# Shaping a minibinder to a Bacteroides sigma factor

A lysine, long and positively charged, stands among the greasy side chains of a helix near the end of the target chain. The target is an RNA polymerase sigma-70 factor from Bacteroides, or possibly one domain of it, and the binder is a helical protein of 66 residues. All structures here are models, and every statement about binding is a computed forecast rather than a measurement.

Target sequence: MDIQEEKQLIILLQLGNKEAFSLLYEQYWERVYNFSRLYISDINLVEDIVQEVFIKLWISREMIHANDSIKSLLFFMARNLIFSHHRKKINEDFYKMTVLQAMAEDSYANVEEEYEAHDLQDFINKLIQELSPRCQEIFNMSRKQNLSYKEIAQSLQISEKTVENQISIALKHLKKNLYLLIMFM

Starting binder: MSEREARRKFRRLLRLFRPFLEQFPEARELVRRMAERIDPEDIDGIIEGIDDLIDLVLEAAQGIPS

Predicted starting complex, target first:
Amino acid sequence: MDIQEEKQLIILLQLGNKEAFSLLYEQYWERVYNFSRLYISDINLVEDIVQEVFIKLWISREMIHANDSIKSLLFFMARNLIFSHHRKKINEDFYKMTVLQAMAEDSYANVEEEYEAHDLQDFINKLIQELSPRCQEIFNMSRKQNLSYKEIAQSLQISEKTVENQISIALKHLKKNLYLLIMFM
Amino acid sequence: MSEREARRKFRRLLRLFRPFLEQFPEARELVRRMAERIDPEDIDGIIEGIDDLIDLVLEAAQGIPS
């Protein structure tokens, strides 16, 4: 499905068109299912997650804009549901092992679909919004104002080590979720 | 995983990030170098390449105004 066809379905979805919803479900349900299965062994729970993702999509349909990425929206919904059930701490090694496992088993790799430059930028900005207010402030001072860690530390009256730690937290959060996005896509 | 499958997967991931990365001329050369280094028979090497690609995306994102 190309980007223009998908945008048309999103507009129809906003208007309550059930056929558009059904087509979006048919296009994406297996992706949500396979993504969930990477982290959840209980098939019944995975099926419940898929159902809940699309219920949330339908309920929130009027808040979706034609320029929003449906892929990103479904990713965030699925991620939130998956990791509300997942009890193990997620770290970088876990993400790499998940990617290794998926590549070894690969019968589902649908990354040929288009993802516009602004979609990835918006995805990254949404991830930054998930950080604590302090972490967001420090990360944005570094990226938007091009301030050194020393300059940030002086401006906020904190140690350079604290600035370094907060930037590390931000980058780890972004990196973790970009790995997850790869597995979703 | 076969050489063909590994290369196909990496090219698919490049297509995911390419529209964003093309906004940064220096990123094009780095992506080319990464593609040349990938050993399709070494799955750990492919994962390292994906990790480097993600790091490049993060570096590019740090240079973009909100």

That lysine is the target's K175, which pairs with D51 and D55 on binder helix 3. Binder helices 1 and 3 also cover nonpolar target residues, including L120, L178 and I182. Each variant is compared with the working design, the best one so far.

## 1. Positions 12 and 20

Two swaps come together on binder helix 1: R to N at position 12 and F to E at position 20. R12 hydrogen-bonds to the backbone of target A109, while F20 rests against target L120 and Q121.

The variant is predicted to bind more weakly and is set aside. Its placement on the target is uncertain. Asparagine has less reach than arginine, and glutamate puts a charge where a ring covered a leucine, so either could be responsible.

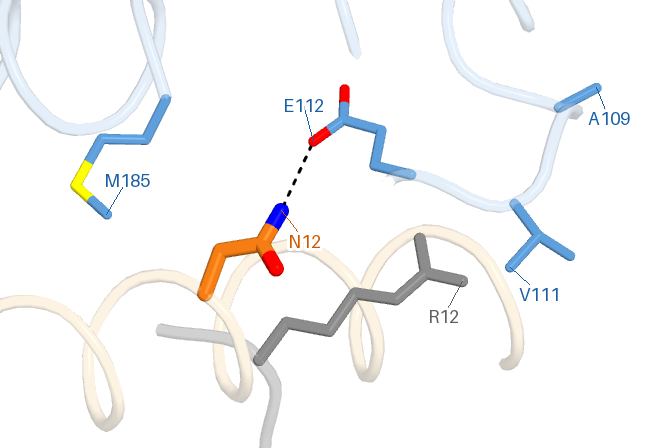
R to N at position 12 near target A109, V111, E112 and M185, with the old side chain gray, the new one orange and target residues blue. The close-ups each come from a single predicted structure, whose polar contacts are dashed; the text counts only contacts that most of the models share.

## 2. Position 41

The swap is E to L at position 41, in a binder loop that makes no consistent contact with the target.

It is predicted to diminish binding, so E41 stays. No reliable arrangement of the complex emerges, and the contacts offer no explanation.

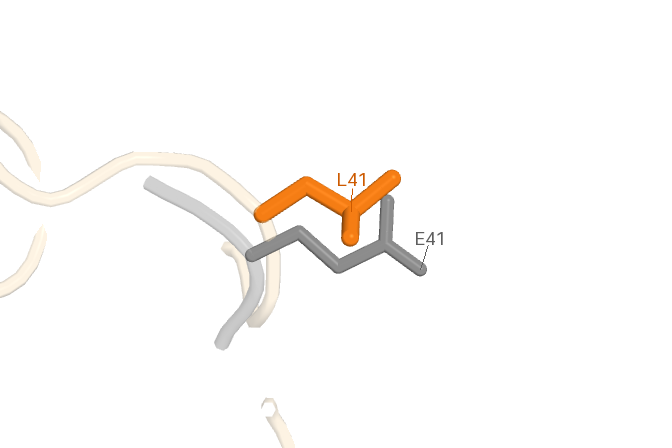
E to L at position 41, with no target residue close enough to draw.

## 3. Positions 15 and 44

This variant combines R to W at position 15 with D to S at position 44. On helix 1, R15 only grazes target E112; on helix 3, D44 has no regular partner on the target.

The pair is predicted to diminish binding and is dropped. The binder finds no dependable placement. Losing a positive charge beside an acidic target loop may matter, but the two swaps cannot be separated here.

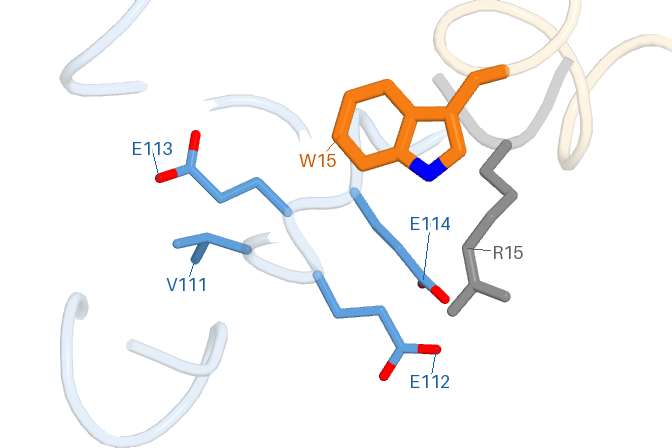
R to W at position 15, beside target V111, E112, E113 and E114.

## 4. Position 15

Here R to I at position 15 comes alone, replacing the arginine that brushes target E112.

This variant is predicted to bind more weakly, again without a trustworthy model of the complex, and R15 remains. Both hydrophobic replacements appear in weaker variants, which suggests that the nearby target glutamates prefer a positive or polar neighbor.

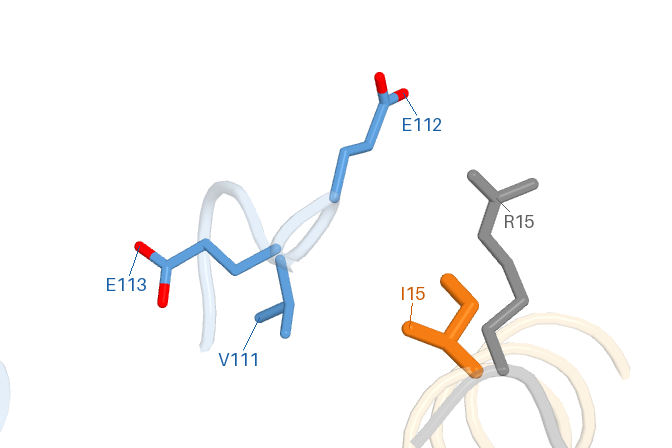
R to I at position 15, beside target V111, E112 and E113.

## 5. Position 61

Near the end of helix 3, the swap is A to V at position 61. The alanine touches target I124, and its backbone hydrogen-bonds to target R143.

The variant is predicted to bind far more tightly and becomes the working design. V61 keeps I124 and reaches target F139, though the hydrogen bond disappears. Elsewhere, binder R15 settles against target E112. Valine's extra methyl groups probably fill nonpolar space that alanine leaves empty.

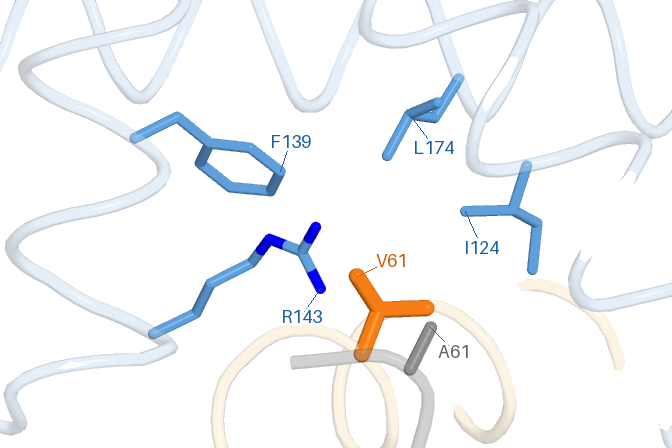
A to V at position 61, among target I124, F139, R143 and L174.

## 6. Position 13

Next is L to A at position 13, where the helix 1 leucine lies against target I182.

This swap is predicted to boost binding and is carried forward. A13 still touches I182, but the binder shifts. Its K9 leaves target M103 to pack against target M183 and hydrogen-bond to that residue's backbone. Binder I50 reaches I182, while R15 loses its packing with E112. A smaller side chain plausibly lets the helix seat more comfortably.

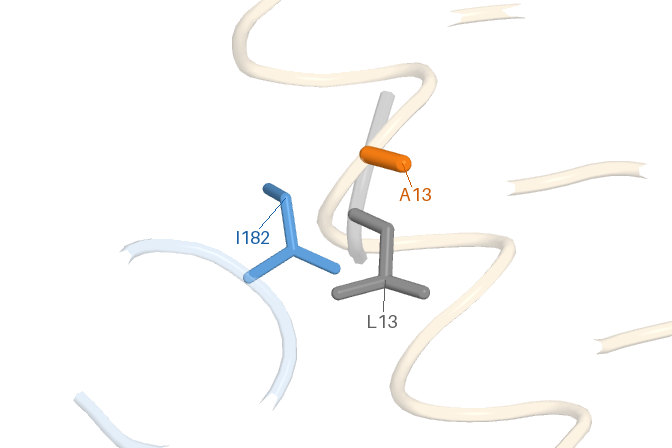
L to A at position 13 by target I182, with the old binder overlaid on the new pose.

## 7. Positions 4 and 40

The variant carries R to E at position 4, on helix 1, and P to E at position 40, on helix 2. Neither original residue holds a lasting contact with the target.

Together they are predicted to boost binding, and both enter the working design. Neither glutamate engages the target, yet the binder moves again. Its R8 forms a salt bridge with target D106 and its L16 gains contact with target Y115, while the K9 hydrogen bond and I50 contact lapse. The effect seems indirect, perhaps through charge or helix shape, and neither swap can take the credit alone.

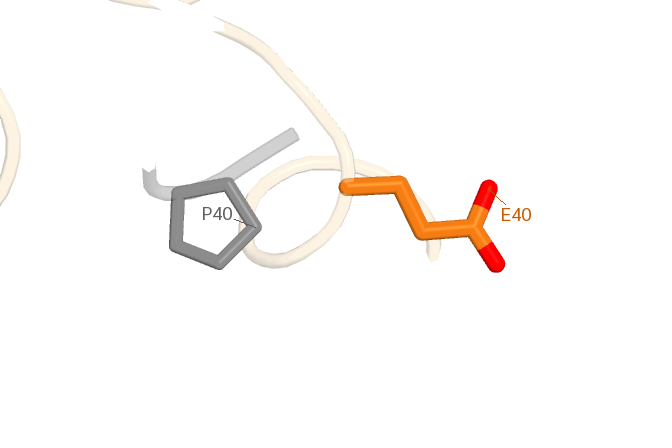
P to E at position 40, with the old binder overlaid on the new pose and no target residue near enough to show.

## 8. Position 54

The swap is I to F at position 54. This helix 3 isoleucine nestles among target K175, L178, Y179 and I182.

Phenylalanine is predicted to diminish binding, so I54 is retained. The ring touches the same residues, but binder A13 loses I182 and R8 stops packing on D106, although R15 gains a salt bridge to target E112. The larger ring may prop the neighboring binder helix away.

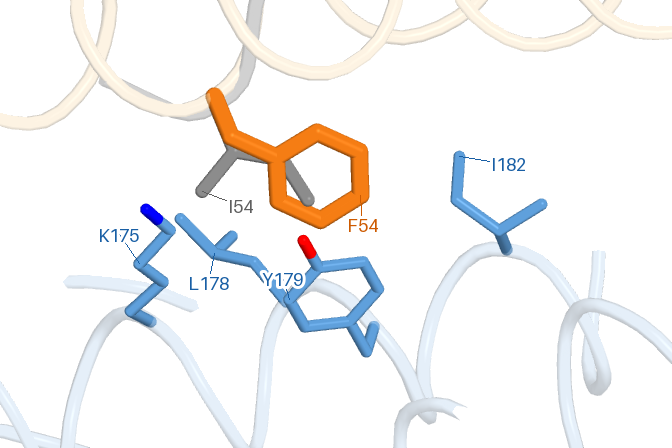
I to F at position 54, among target K175, L178, Y179 and I182.

## 9. Position 16

On helix 1, L to A at position 16 shortens a side chain that meets target Y115, L181 and M185.

Predicted binding is about the same, and the working design keeps L16. A16 holds Y115 and M185, while binder F17 takes up L181 and releases L178. Binder K9 and R12 gain hydrogen bonds to the target backbone, and R8 loses D106. These trades may roughly cancel.

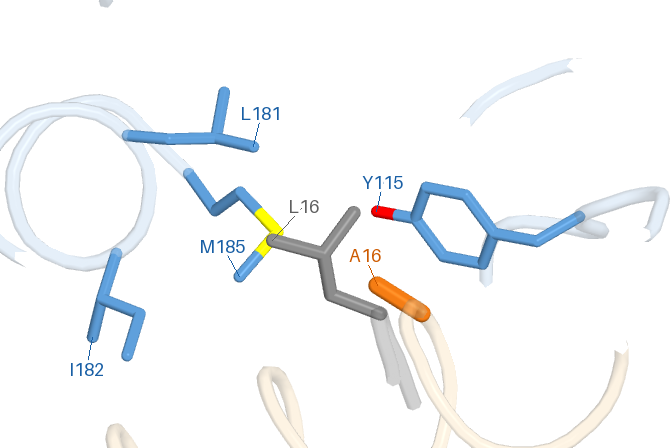
L to A at position 16, near target Y115, L181, I182 and M185.

## 10. Position 62

The swap is Q to R at position 62, where the helix 3 glutamine leans on target F139 and L171.

Binding is predicted to be essentially unchanged, so Q62 stays. Arginine preserves both contacts and adds a hydrogen bond to target Y149. Such a bond may earn little when water can satisfy the same groups.

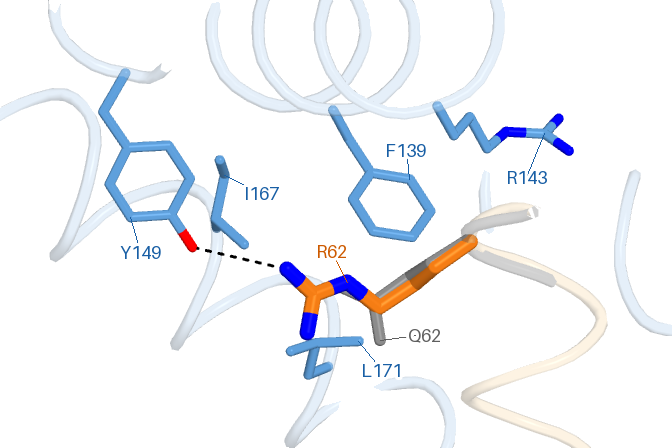
Q to R at position 62, near target F139, R143, Y149, I167 and L171.

## 11. Position 13

The swap A to V at position 13 enlarges the alanine facing target I182.

The variant is predicted to bind far more weakly, and A13 remains. Valine still touches I182, but the binder shifts, gaining contacts with target M183 while parting R8 from target D106 and L16 from target M185. Since alanine also outperforms leucine, space here appears tight. Valine branches right beside the backbone, which may make its bulk especially hard to accommodate.

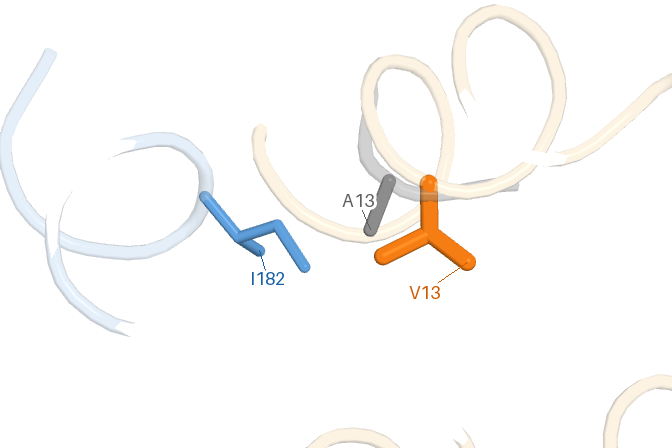
A to V at position 13 by target I182, with the old binder overlaid on the new pose.

## 12. Positions 16 and 62

This variant joins L to A at position 16 with Q to R at position 62. L16 contacts target Y115, L181 and M185; Q62 contacts target F139 and L171.

Although each is neutral alone, the combination is predicted to diminish binding and is not kept. A16 loses L181 and R8 loses D106, as before, but R62 now touches only L171, without F139 or the Y149 hydrogen bond. Thinner packing in both places may be more than the interface can absorb.

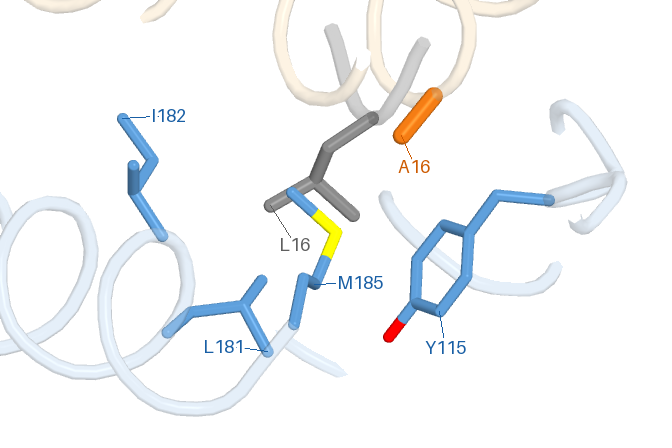
L to A at position 16 in the paired variant, near target Y115, L181, I182 and M185.

## 13. Position 17

The swap is F to R at position 17. This helix 1 ring sits against target L120, L178 and I182.

Arginine is predicted to diminish binding greatly, so F17 stays. The complex no longer has a convincing placement. The likely cost is twofold: losing the ring's packing and pushing a charge into a greasy patch.

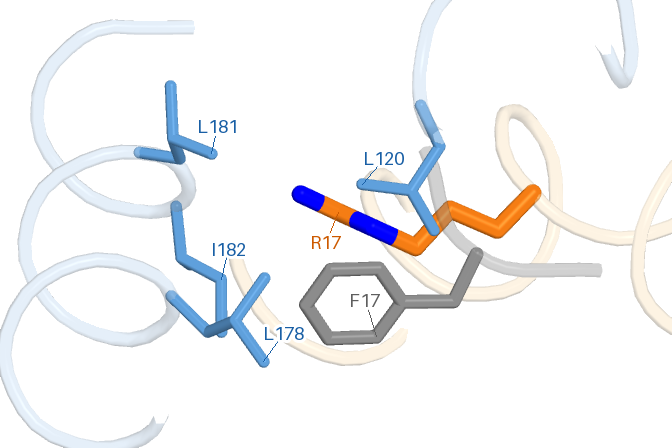
F to R at position 17 near target L120, L178, L181 and I182, with the variant overlaid on the earlier design's pose.

## 14. Position 5

Early in helix 1, E to D at position 5 shortens a residue that just skims target A104.

Predicted binding holds about level, and E5 is kept. D5 lightly touches target D106, and binder R8 loses its salt bridge there, suggesting that this bridge contributes little.

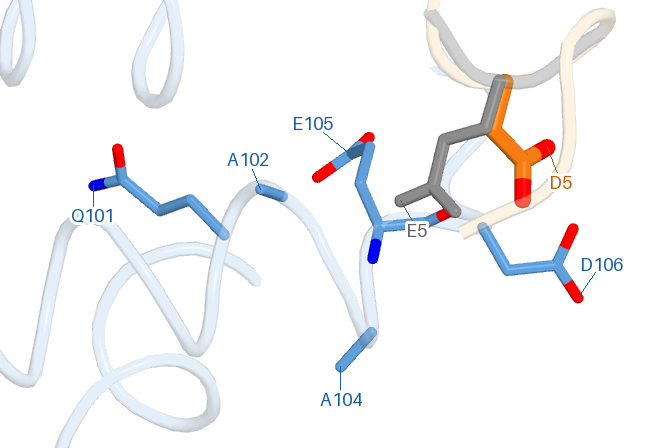
E to D at position 5, near target Q101, A102, A104, E105 and D106.

## 15. Positions 16 and 66

Here L to A at position 16 accompanies S to Q at position 66. L16 meets target Y115, L181 and M185, while the terminal serine has no persistent target contact.

The variant is predicted to bind about as well, leaving the working design unchanged. A16 again keeps Y115 and M185, and Q66 stays unengaged. The start of helix 1 gains contacts with target M103 and A104, perhaps offsetting binder F17's loss of L178.

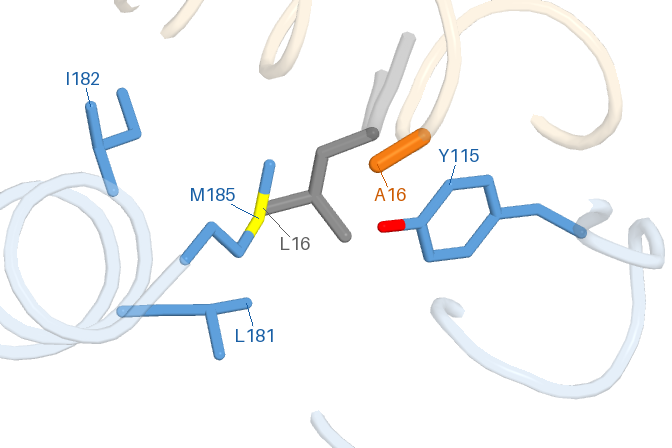
L to A at position 16, in the variant also changed at position 66, near target Y115, L181, I182 and M185.

## What the target wants

The best design is variant 7, which carries E4, A13, E40 and V61. It is predicted to bind far more tightly than the starting binder, and its interface is modeled with confidence.

Final binder: MSEEEARRKFRRALRLFRPFLEQFPEARELVRRMAERIDEEDIDGIIEGIDDLIDLVLEAVQGIPS

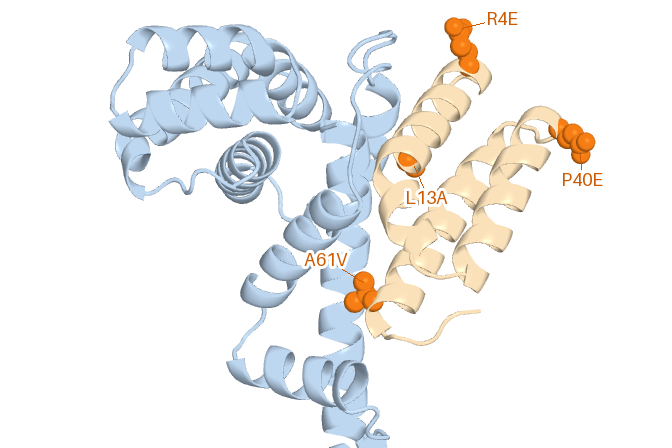
The final complex, with the target pale blue, the binder pale orange and side chains that differ from the start shown as orange spheres.

The predictions favor a nonpolar center with carefully sized side chains. On the binder, that means phenylalanine at 17 against target L120, L178 and I182, alanine at 13 facing I182, isoleucine rather than phenylalanine at 54, and valine at 61 against I124 and F139. Binder F20, V57 and L58 extend this surface, and D51 and D55 pair with target K175, though none of these is tested alone.

Around the edge, the predictions favor keeping R15 near the target's acidic loop and retaining E41, and they support E4 and E40 as a pair. Binder positions 5, 16 and 62 each tolerate the single swap tried. They argue against charge at 17, extra bulk at 13 or 54, a hydrophobic residue at 15, and combining alanine at 16 with arginine at 62.